# Changing a nanobody's contacts with an actinobacterial Rieske protein

The target is a Rieske (2Fe-2S) protein from Actinomycetota, possibly one domain of a longer chain: MGRLMPVESESTGGEGTGLTSVDLGPADLADGELREATAAGLSLVVARTGDNYVAFETWCTHDECPLSDGWLEGEAIRCACHGALFSLVDGSALEGPAIDPIAVVTASVTTDRRVVADLSTLRS

The binder is a nanobody, and its starting sequence was: QVQLVESGGGLVQAGGSLRLSCAASGRTSSLNFVGWFRQAQGKEREFVATINWRGGFPYYTNSVKGRFTISRDDATNTVYLQMNSLKPEDTAIYYCAADLRGRSGGPDLEKYYNYWGQGTQVTVSS

Predicted starting complex, target first:
């Protein structure tokens, strides 16, 4: 799967920039499922917790382990390499060995059943 | 395109130990979890333990935690299940199973495991 996606520019009546939703693929996950996505040059994981979709960066902050190999524990993601646990509410490290947070965004589902998210918050 | 071959089953007295092996071959780069399920006579198959193929973090069902240890040997692409303090209720056919990377769910959910070995019988006598 490619690692780079063009970012669609929005046309706006007055804002022009900064709040661009990015398509992360179909809204076809069951509760507790996750998959990889690449969008806007970012490597991400898309996950479903209950009726909600979230997206977060692929790489565990403890090591270069892909969180896409992990699993969900409620509203948290468990890294499959050394067992770090991260909140999907705010990205904070809940259980070591990781201490730095991951980047998480809330996604929404369009009427066309696509998962979309504003990735601008991943640029601190 | 992945084959899983189990070995190490047999008859053992209660309190004894066995080590099961699962050798993986083929296109193993696509695997996420490799683990063990078991089926006792007359019962549904149940999850036992699994280990992440790349990262090595294990996950166990509660009834075997502390008694069973799952591990992987990278050099031989083999997953082991060391079973200590065996009880008669551990008697079952043990199946090696593997999950694919991509779309995934919980590590203990049978429906996400795409490749299965033939099974090996473990019998624990009282």
């Amino acid at each position: 799967m490619g690692r780079l996606m063009p970012v669609e520019s929005e046309s706006t009546g007055g804002e022009g920039t900064g709040l661009t939703s990015v398509d992360l693929g179909p809204a076809d996950l069951a509760d507790g499922e996750l998959r990889e996505a690449t969008a806007a040059g970012l490597s991400l994981v898309v996950a479903r917790t209950g009726d909600n979709y979230v997206a977060f960066e692929t790489w565990c902050t403890h090591d270069e382990c892909p969180l896409s190999d992990g699993w969900l524990e409620g509203e948290a993601i468990r890294c499959a390499c050394h067992g770090a646990l991260f909140s999907l509410v705010d990205g904070s490290a809940l259980e070591g060995p990781a201490i730095d947070p991951i980047a998480v965004v809330t996604a929404s589902v369009t009427t066309d059943r696509r998962v979309v998210a504003d990735l601008s918050t991943l640029r601190s | 395109q992945v084959q899983l071959v189990e070995s190490g089953g047999g008859l053992v007295q209660a309190g004894g130990s066995l080590r099961l092996s699962c050798a993986a071959s083929g296109r193993t780069s696509s695997l996420n979890f490799v683990g063990w399920f078991r089926q006792a006579q007359g019962k549904e198959r149940e999850f036992v333990a699994t280990i992440n193929w790349r990262g090595g973090f294990p996950y166990y069902t509660n009834s075997v935690k502390g008694r069973f240890t799952i591990s992987r040997d990278d050099a031989t692409n083999t997953v082991y299940l060391q079973m200590n303090s065996l009880k008669p209720e551990d008697t079952a056919i043990y199946y090696c199973a593997a999950d694919l990377r991509g779309r995934s769910g919980g590590p203990d959910l049978e429906k996400y495991y795409n490749y299965w070995g033939q099974g090996t019988q473990v019998t624990v006598s009282s």

All structures and binding effects described here are model predictions, not experimental findings. Numbering runs sequentially along each chain.

## Asn52→Thr with Asp99→Arg

The first variant changed two loops of the starting design. Binder Asn52, in CDR2, packed against target Ala80; binder Asp99, in CDR3, had no steady contact with the target. Our calculations indicated that the pair favored complex formation, and it became the reference. Thr52 still packed on Ala80 and its side chain added a hydrogen bond to that residue's backbone, while Arg99 touched nothing steadily. The added bond probably helped, though the two changes were not separated.

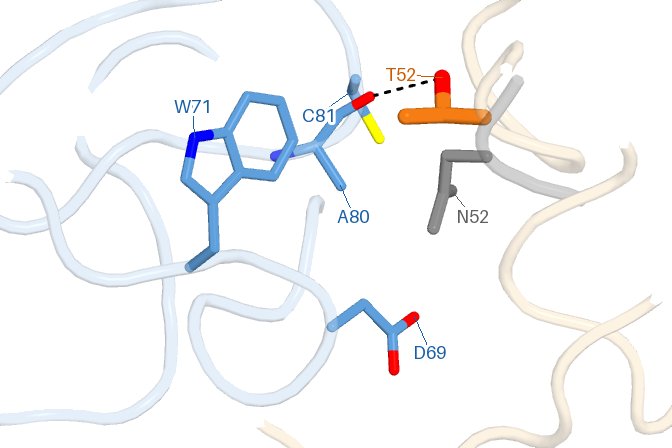
Binder Asn52→Thr near target Asp69, Trp71, Ala80 and Cys81, with the old side chain in gray, the new one in orange and the target's residues in blue. Dashes in these pictures mark polar contacts in a single prediction; a bond that most other predictions lack is treated as absent in the text.

## Tyr59→Glu with Gly105→Leu

In the reference, CDR2 Tyr59 only grazed target Trp71, and CDR3 Gly105 made slight contact with target Gly32, Glu33 and Trp71. Should this pair be adopted, the target would be held far more weakly, by prediction, so the reference stayed. Glu59 packed on Trp71 but sat near target Glu73, and Leu105 packed on Gly32 and Glu33. Elsewhere, binder Tyr112 lost its contacts with Glu33, and Arg103 no longer packed on Leu29. Repulsion between the two acids, Glu59 and Glu73, is a likely contributor.

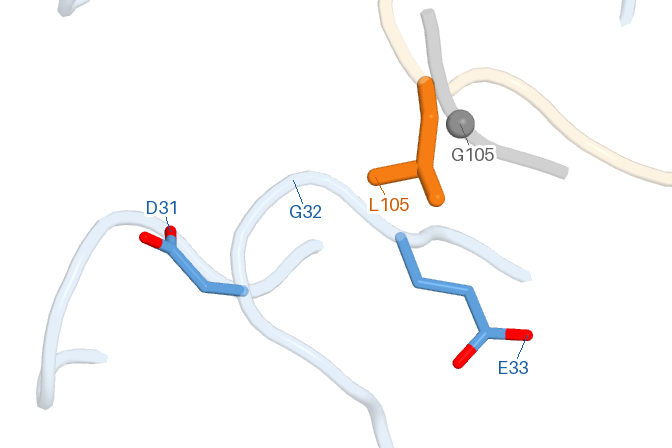
Binder Gly105→Leu beside target Asp31, Gly32 and Glu33.

## Phe57→Tyr with Gly105→Ser

Phe57, in CDR2, packed on target Trp71, His82 and Gly83; Gly105 was again the lightly touching CDR3 glycine. This variant should bind the target about as well as the reference, according to the model, and was not carried forward. Tyr57 kept all three of Phe57's partners. The Ser105 side chain formed a hydrogen bond to the backbone of Gly32 and packed on Glu33, and neighboring Ser104 now packed on Leu34. Tyrosine probably served as well as phenylalanine because it keeps the aromatic ring.

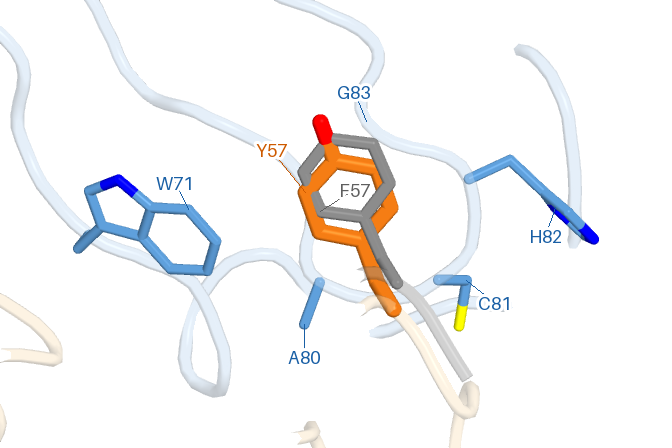
Binder Phe57→Tyr among target Trp71, Ala80, Cys81, His82 and Gly83.

## Asn32→Ile with Gly102→Leu

CDR1 Asn32 packed on target Asp69 and used its side chain to hydrogen-bond that residue's backbone. CDR3 Gly102 lightly touched Leu34 and Ser68. What this pair does to binding, the model predicted, is weaken it, and the reference was kept. Ile32 still packed on Asp69 but lost the hydrogen bond; Leu102 had no steady contact, although Ser104 gained packing on Leu34. The likely cost lies at position 32, since isoleucine's side chain has no polar group to replace asparagine's.

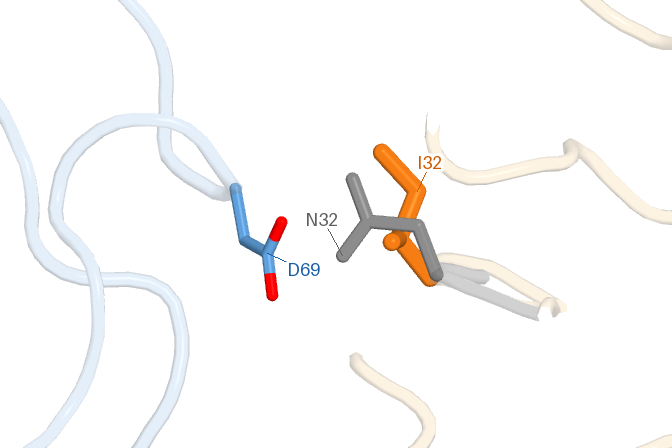
Binder Asn32→Ile next to target Asp69.

## Gly56→Leu with Ser104→His

Gly56, in CDR2, had no steady target contact. Ser104, in CDR3, shared a backbone-to-backbone hydrogen bond with target Leu34. Our calculations indicated that the pair was roughly neutral toward complex formation, and the reference did not change. Leu56 remained without a contact. His104 kept the backbone bond, packed on Leu34 and Asp69, and reached the backbones of Ser68 and Gly70 with side-chain hydrogen bonds. The contacts do not explain why so many additions brought no predicted gain.

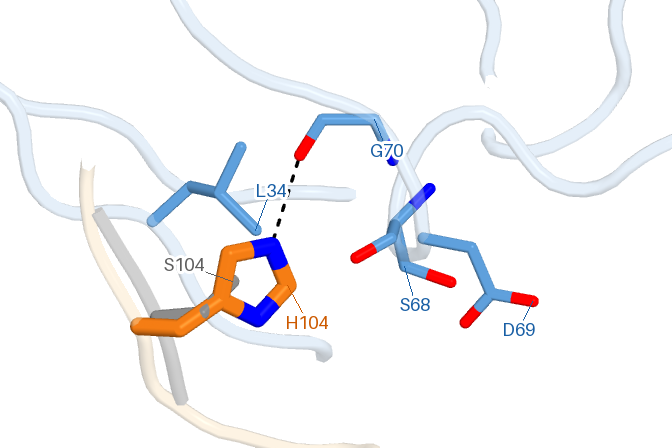
Binder Ser104→His with target Leu34, Ser68, Asp69 and Gly70.

## Phe33→Gly with Arg101→Lys

CDR1 Phe33 packed on target Trp71, and CDR3 Arg101 packed on target Asp69. Should both changes be adopted, the target would be held about equally tightly, by prediction; the reference stayed in place. Gly33 had no steady contact, and Lys101 only brushed Asp69. Thr52 meanwhile began packing on Trp71, which may have partly made up for the missing phenylalanine.

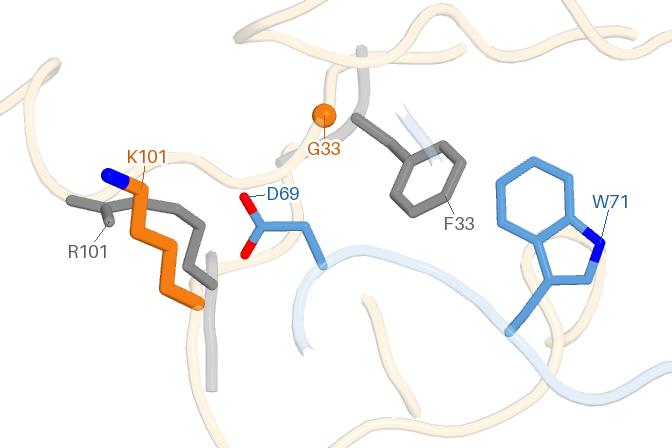
Binder Arg101→Lys and Phe33→Gly near target Asp69 and Trp71.

## Tyr59→Asn with Gly102→Ala

Here Tyr59, skimming target Trp71, was changed together with Gly102, which lay lightly against Leu34 and Ser68. The variant should bind the target less tightly than the reference, the model suggested, and it was set aside. Yet Asn59 packed on Trp71, and Ser104 gained packing on Leu34; only Ala102 lost its slight contacts. These contacts do not account for the result, though the loss of tyrosine's aromatic ring may have mattered.

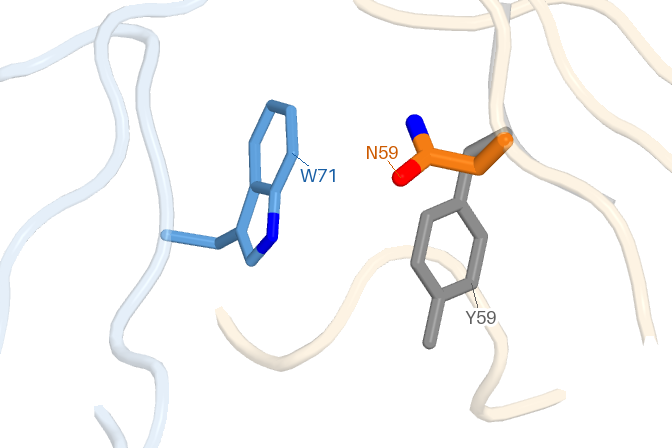
Binder Tyr59→Asn beside target Trp71.

## Asn32→Phe with Phe33→Leu

These neighboring CDR1 residues faced different partners: Asn32 packed on target Asp69 and hydrogen-bonded its backbone, while Phe33 packed on target Trp71. What the pair does to binding is weaken it greatly, according to the prediction, so the reference held. Phe32 kept the packing but not the hydrogen bond, and Leu33 barely reached Trp71. Thr52 gained packing on Trp71, and Phe57 on Arg78. Position 32 is the likelier source of the loss, because phenylalanine cannot replace asparagine's hydrogen bond and Phe33→Gly had been tolerated in another pair.

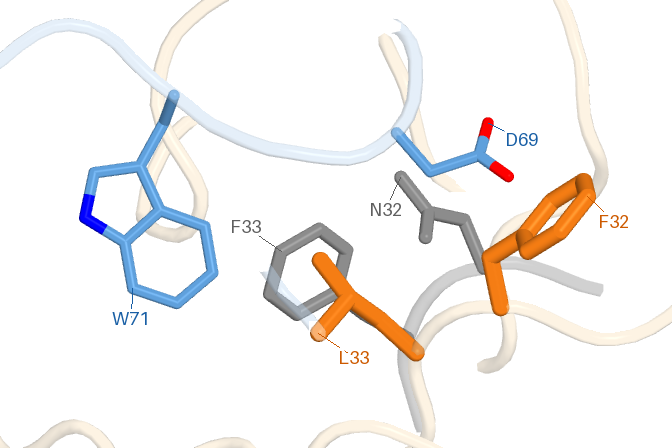
Binder Asn32→Phe and Phe33→Leu near target Asp69 and Trp71.

## Ser104→Ile with Tyr112→Val

Ser104 held its backbone hydrogen bond with target Leu34, and CDR3 Tyr112 both hydrogen-bonded and packed on target Glu33. Our calculations indicated that this pair disfavored complex formation, and the reference was retained. Ile104 packed on Glu33 and Leu34 without the backbone bond, and Val112 had no steady contact. Arg103 also lost its hydrogen bond and salt bridge with Asp28 and its packing on Leu29. Part of the loss probably reflects valine's inability to hydrogen-bond Glu33.

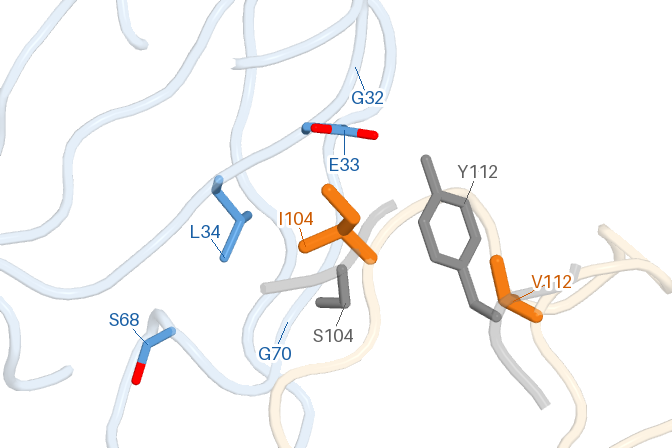
Binder Ser104→Ile and Tyr112→Val around target Gly32, Glu33, Leu34, Ser68 and Gly70.

## Thr52→Val with Tyr112→Arg

Thr52 packed on target Ala80 and hydrogen-bonded its backbone; Tyr112 still met Glu33 through a hydrogen bond and packing. Should this pair be adopted, the target would be held far more weakly, by prediction, and the reference remained. Val52 packed on Trp71 and Ala80 without the hydrogen bond, while Arg112 formed a salt bridge with Glu33. Ser104 exchanged its backbone bond for packing on Leu34, and Arg103 lost its packing on Leu29. Valine is close to threonine in size but lacks the hydroxyl, so the missing hydrogen bond is a plausible cause.

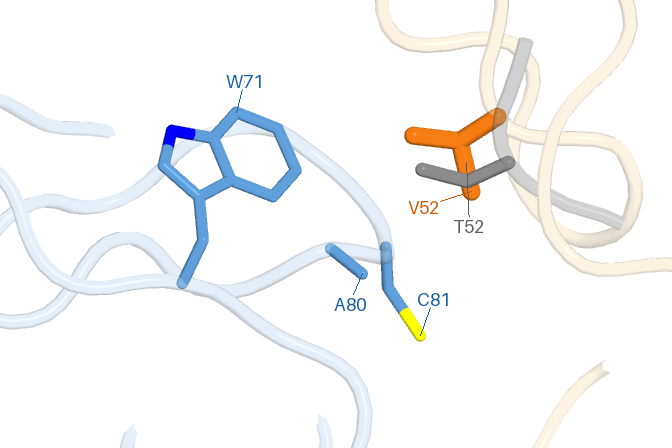
Binder Thr52→Val near target Trp71, Ala80 and Cys81.

## Arg103→Gly with Gly106→Tyr

CDR3 Arg103 formed salt bridges with target Asp28 and Glu33, hydrogen-bonded the backbone of Asp28, and packed on Asp28 and Leu29. Gly106 only grazed Gly32 and Trp71. The variant should bind the target more tightly than the reference, the model predicted, and it became the new reference. Gly103 merely brushed Ser68, but Tyr106 hydrogen-bonded Asp31 and packed on Asp31, Gly32 and Leu72. Thr52 now packed on Trp71 and Phe57 on Arg78, the backbone of Gly102 hydrogen-bonded Asp69, and Arg54 lost its packing on Pro66. Tyrosine's combined polar and aromatic contacts probably outweighed the lost charge pairs.

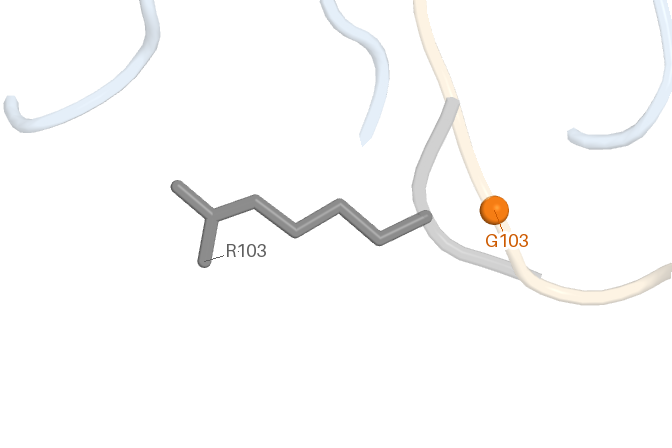
Binder Arg103→Gly, with the old binder laid onto the new pose and no target residue close enough to be drawn.

## Thr52→Leu with Arg99→Tyr

In the new reference, Thr52 packed on target Trp71 and Ala80 and hydrogen-bonded the Ala80 backbone. Arg99 lightly touched Gly70. What this pair does to binding, by prediction, is weaken it severely, so the reference was unchanged. The model did not settle on a reliable arrangement of the complex, so no new contacts can be described. Leucine's lack of a hydroxyl may have contributed, but the effects of the two changes cannot be separated.

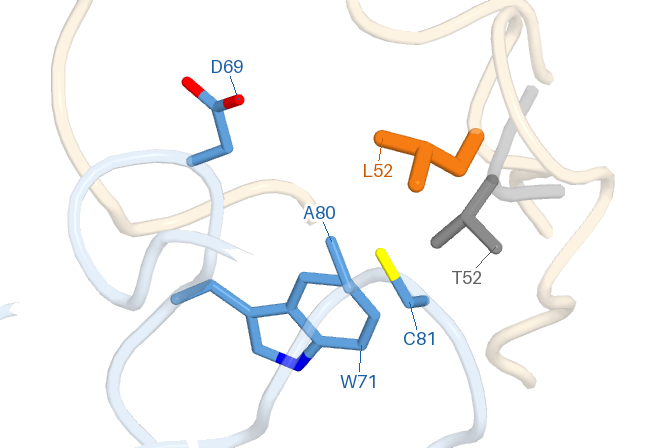
Binder Thr52→Leu near target Asp69, Trp71, Ala80 and Cys81.

## Phe57→Ile with Arg101→Lys

Phe57 packed on target Trp71, Arg78, His82 and Gly83, and Arg101 formed a salt bridge with target Asp69. Our calculations indicated that the pair was about neutral toward complex formation, and the reference was kept. Ile57 packed on Trp71, Cys81, His82 and Gly83, giving up Arg78. Lys101 packed on Asp69 without the salt bridge. Isoleucine was probably large and nonpolar enough to cover most of the same surface.

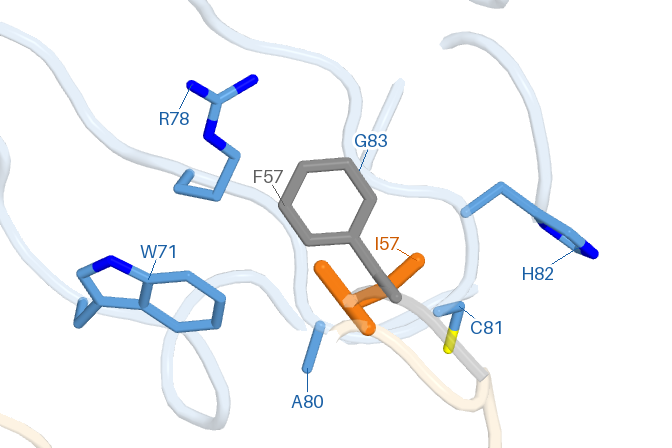
Binder Phe57→Ile among target Trp71, Arg78, Ala80, Cys81, His82 and Gly83.

## Thr52→Leu with Tyr59→Arg

Thr52, with its packing and its hydrogen bond to Ala80, was changed alongside Tyr59, which still only skimmed target Trp71. Should both be adopted, the target would be held much more weakly, in the model's estimate; the reference stayed. Leu52 packed on Trp71 and Ala80 but lost the hydrogen bond. Arg59 packed on Trp71 and formed a salt bridge with Glu73, while Arg54 lost packing on Cys81. The missing threonine bond is a likely cost, one that the favorable charge pairing at position 59 did not offset.

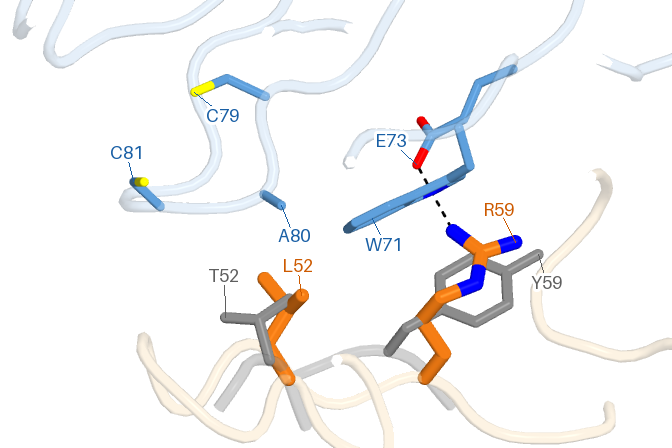
Binder Thr52→Leu and Tyr59→Arg near target Trp71, Glu73, Cys79, Ala80 and Cys81.

## Phe57→Tyr with Tyr106→Gly

Phe57 packed on target Trp71, Arg78, His82 and Gly83; Tyr106 hydrogen-bonded Asp31 and packed on Asp31, Gly32 and Leu72. This variant should bind the target less tightly than the reference, according to the calculations, and was dropped. The binder settled in a different pose, with Tyr57 on Cys65 and Cys81 and Gly106 barely meeting Trp71. Losing Tyr106's side chain is the likelier cause, since Phe57→Tyr had been neutral in an earlier pair.

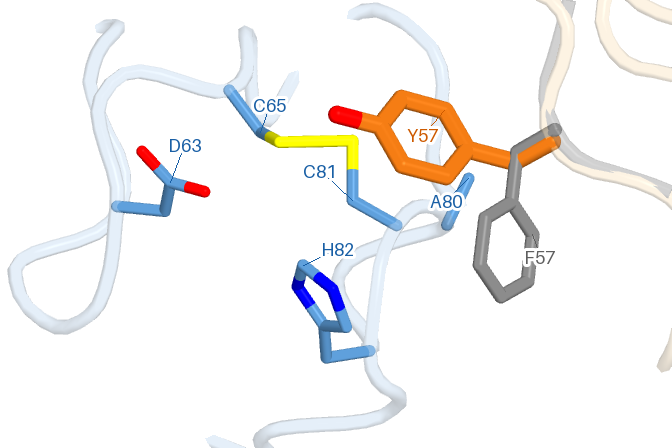
Binder Phe57→Tyr near target Asp63, Cys65, Ala80, Cys81 and His82, with the old binder laid onto the new pose.

## Arg101→Leu with Asn114→Asp

Arg101 held a salt bridge with target Asp69, while Asn114, also in CDR3, had no steady target contact. What the pair does to binding is strengthen it, the model predicted, and this variant became the reference. Leu101 packed on Asp69 in place of the salt bridge, and Asp114 remained without a contact. Tyr59 now packed on Trp71, but the Gly102 backbone lost its hydrogen bond to Asp69. The contacts do not clearly explain the gain, and neither change can be credited alone.

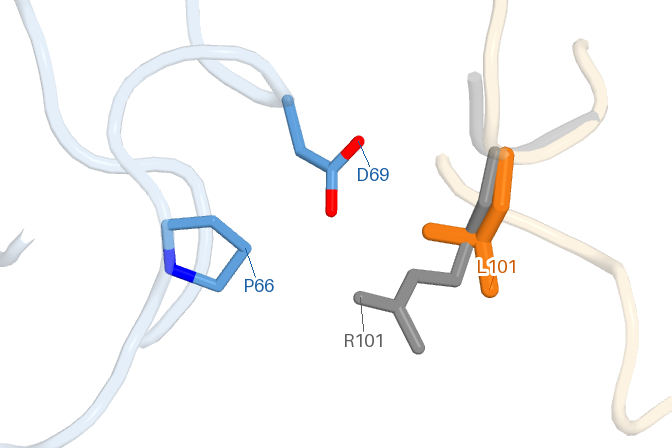
Binder Arg101→Leu with target Pro66 and Asp69.

## Phe57→Tyr with Leu101→Phe

Phe57 retained its packing on target Trp71, Arg78, His82 and Gly83, and Leu101 packed on target Asp69. Our calculations indicated that changing both disfavored complex formation, leaving the reference in place. Tyr57 and Phe101 kept the same partners as the residues they replaced, so the contacts do not explain the loss. Phenylalanine's greater bulk at position 101 may be less well accommodated than leucine's.

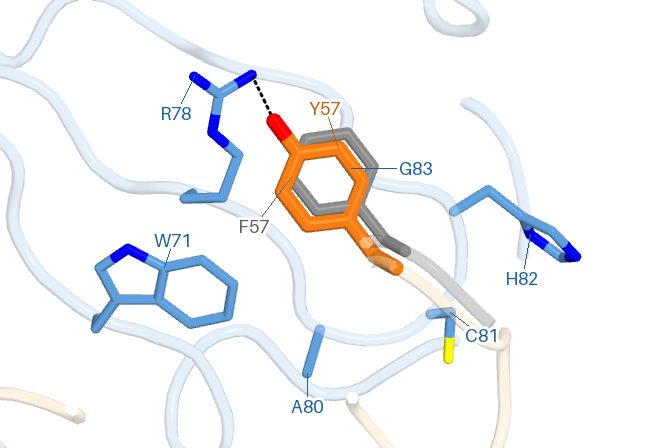
Binder Phe57→Tyr among target Trp71, Arg78, Ala80, Cys81, His82 and Gly83.

## Phe57→Val with Pro107→Ser

Phe57 had the same four packing partners, and CDR3 Pro107 packed on target Trp71. Should this pair be adopted, the target would be held far more weakly, by prediction, and the reference stood. No dependable pose emerged, so the new contacts are unknown. Both replacements are smaller than the originals, and reduced packing is a reasonable but unproven explanation.

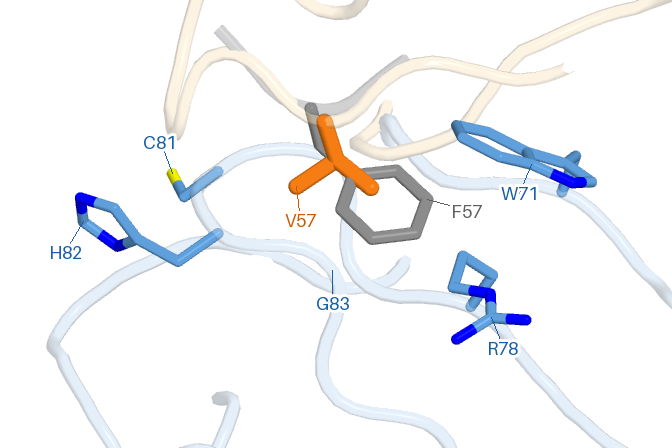
Binder Phe57→Val near target Trp71, Arg78, Cys81, His82 and Gly83, with the variant laid onto the earlier design's pose.

## The final design

The best design overall was the variant carrying Arg101→Leu and Asn114→Asp on top of Asn52→Thr, Asp99→Arg, Arg103→Gly and Gly106→Tyr. It was predicted to bind far better than the starting design, with a confident modelled interface. Its sequence is: QVQLVESGGGLVQAGGSLRLSCAASGRTSSLNFVGWFRQAQGKEREFVATITWRGGFPYYTNSVKGRFTISRDDATNTVYLQMNSLKPEDTAIYYCAARLLGGSGYPDLEKYYDYWGQGTQVTVSS

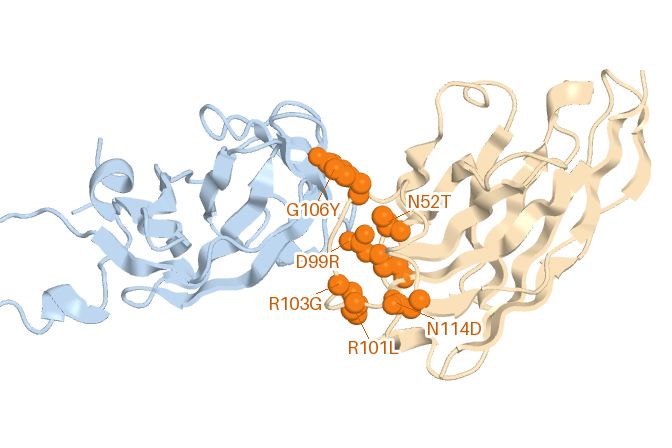
The whole final complex, with the target in pale blue, the binder in pale orange and the side chains that differ from the start as orange spheres.

## What this target wants from a binder

The predictions favor a binder that packs around target Trp71 and places polar groups precisely at the edges. At position 52, they favor threonine, small and able to hydrogen-bond the Ala80 backbone; every valine or leucine variant there fared far worse, though always with a second change. At 32, asparagine suits the Asp69 backbone, and the nonpolar replacements tried should be avoided.

Position 57 wants a sizeable nonpolar or aromatic side chain. Phenylalanine is the safe choice, tyrosine and isoleucine were each tolerated in at least one pair, and valine is doubtful. Tyrosine is also the best choice seen at 59, where glutamate, asparagine and arginine all appeared in weaker variants; an acid near target Glu73 is especially suspect.

In CDR3, tyrosine at 106 is favored for reaching Asp31, Gly32 and Leu72, and tyrosine at 112 for meeting Glu33. Leucine at 101 is promising, but its benefit was never isolated. Proline at 107 is worth keeping for its packing on Trp71, with the same caution.

More contacts did not reliably mean better predicted binding: histidine at 104 added several for no gain. Nor were salt bridges decisive, since the design improved after losing those of Arg103 and Arg101.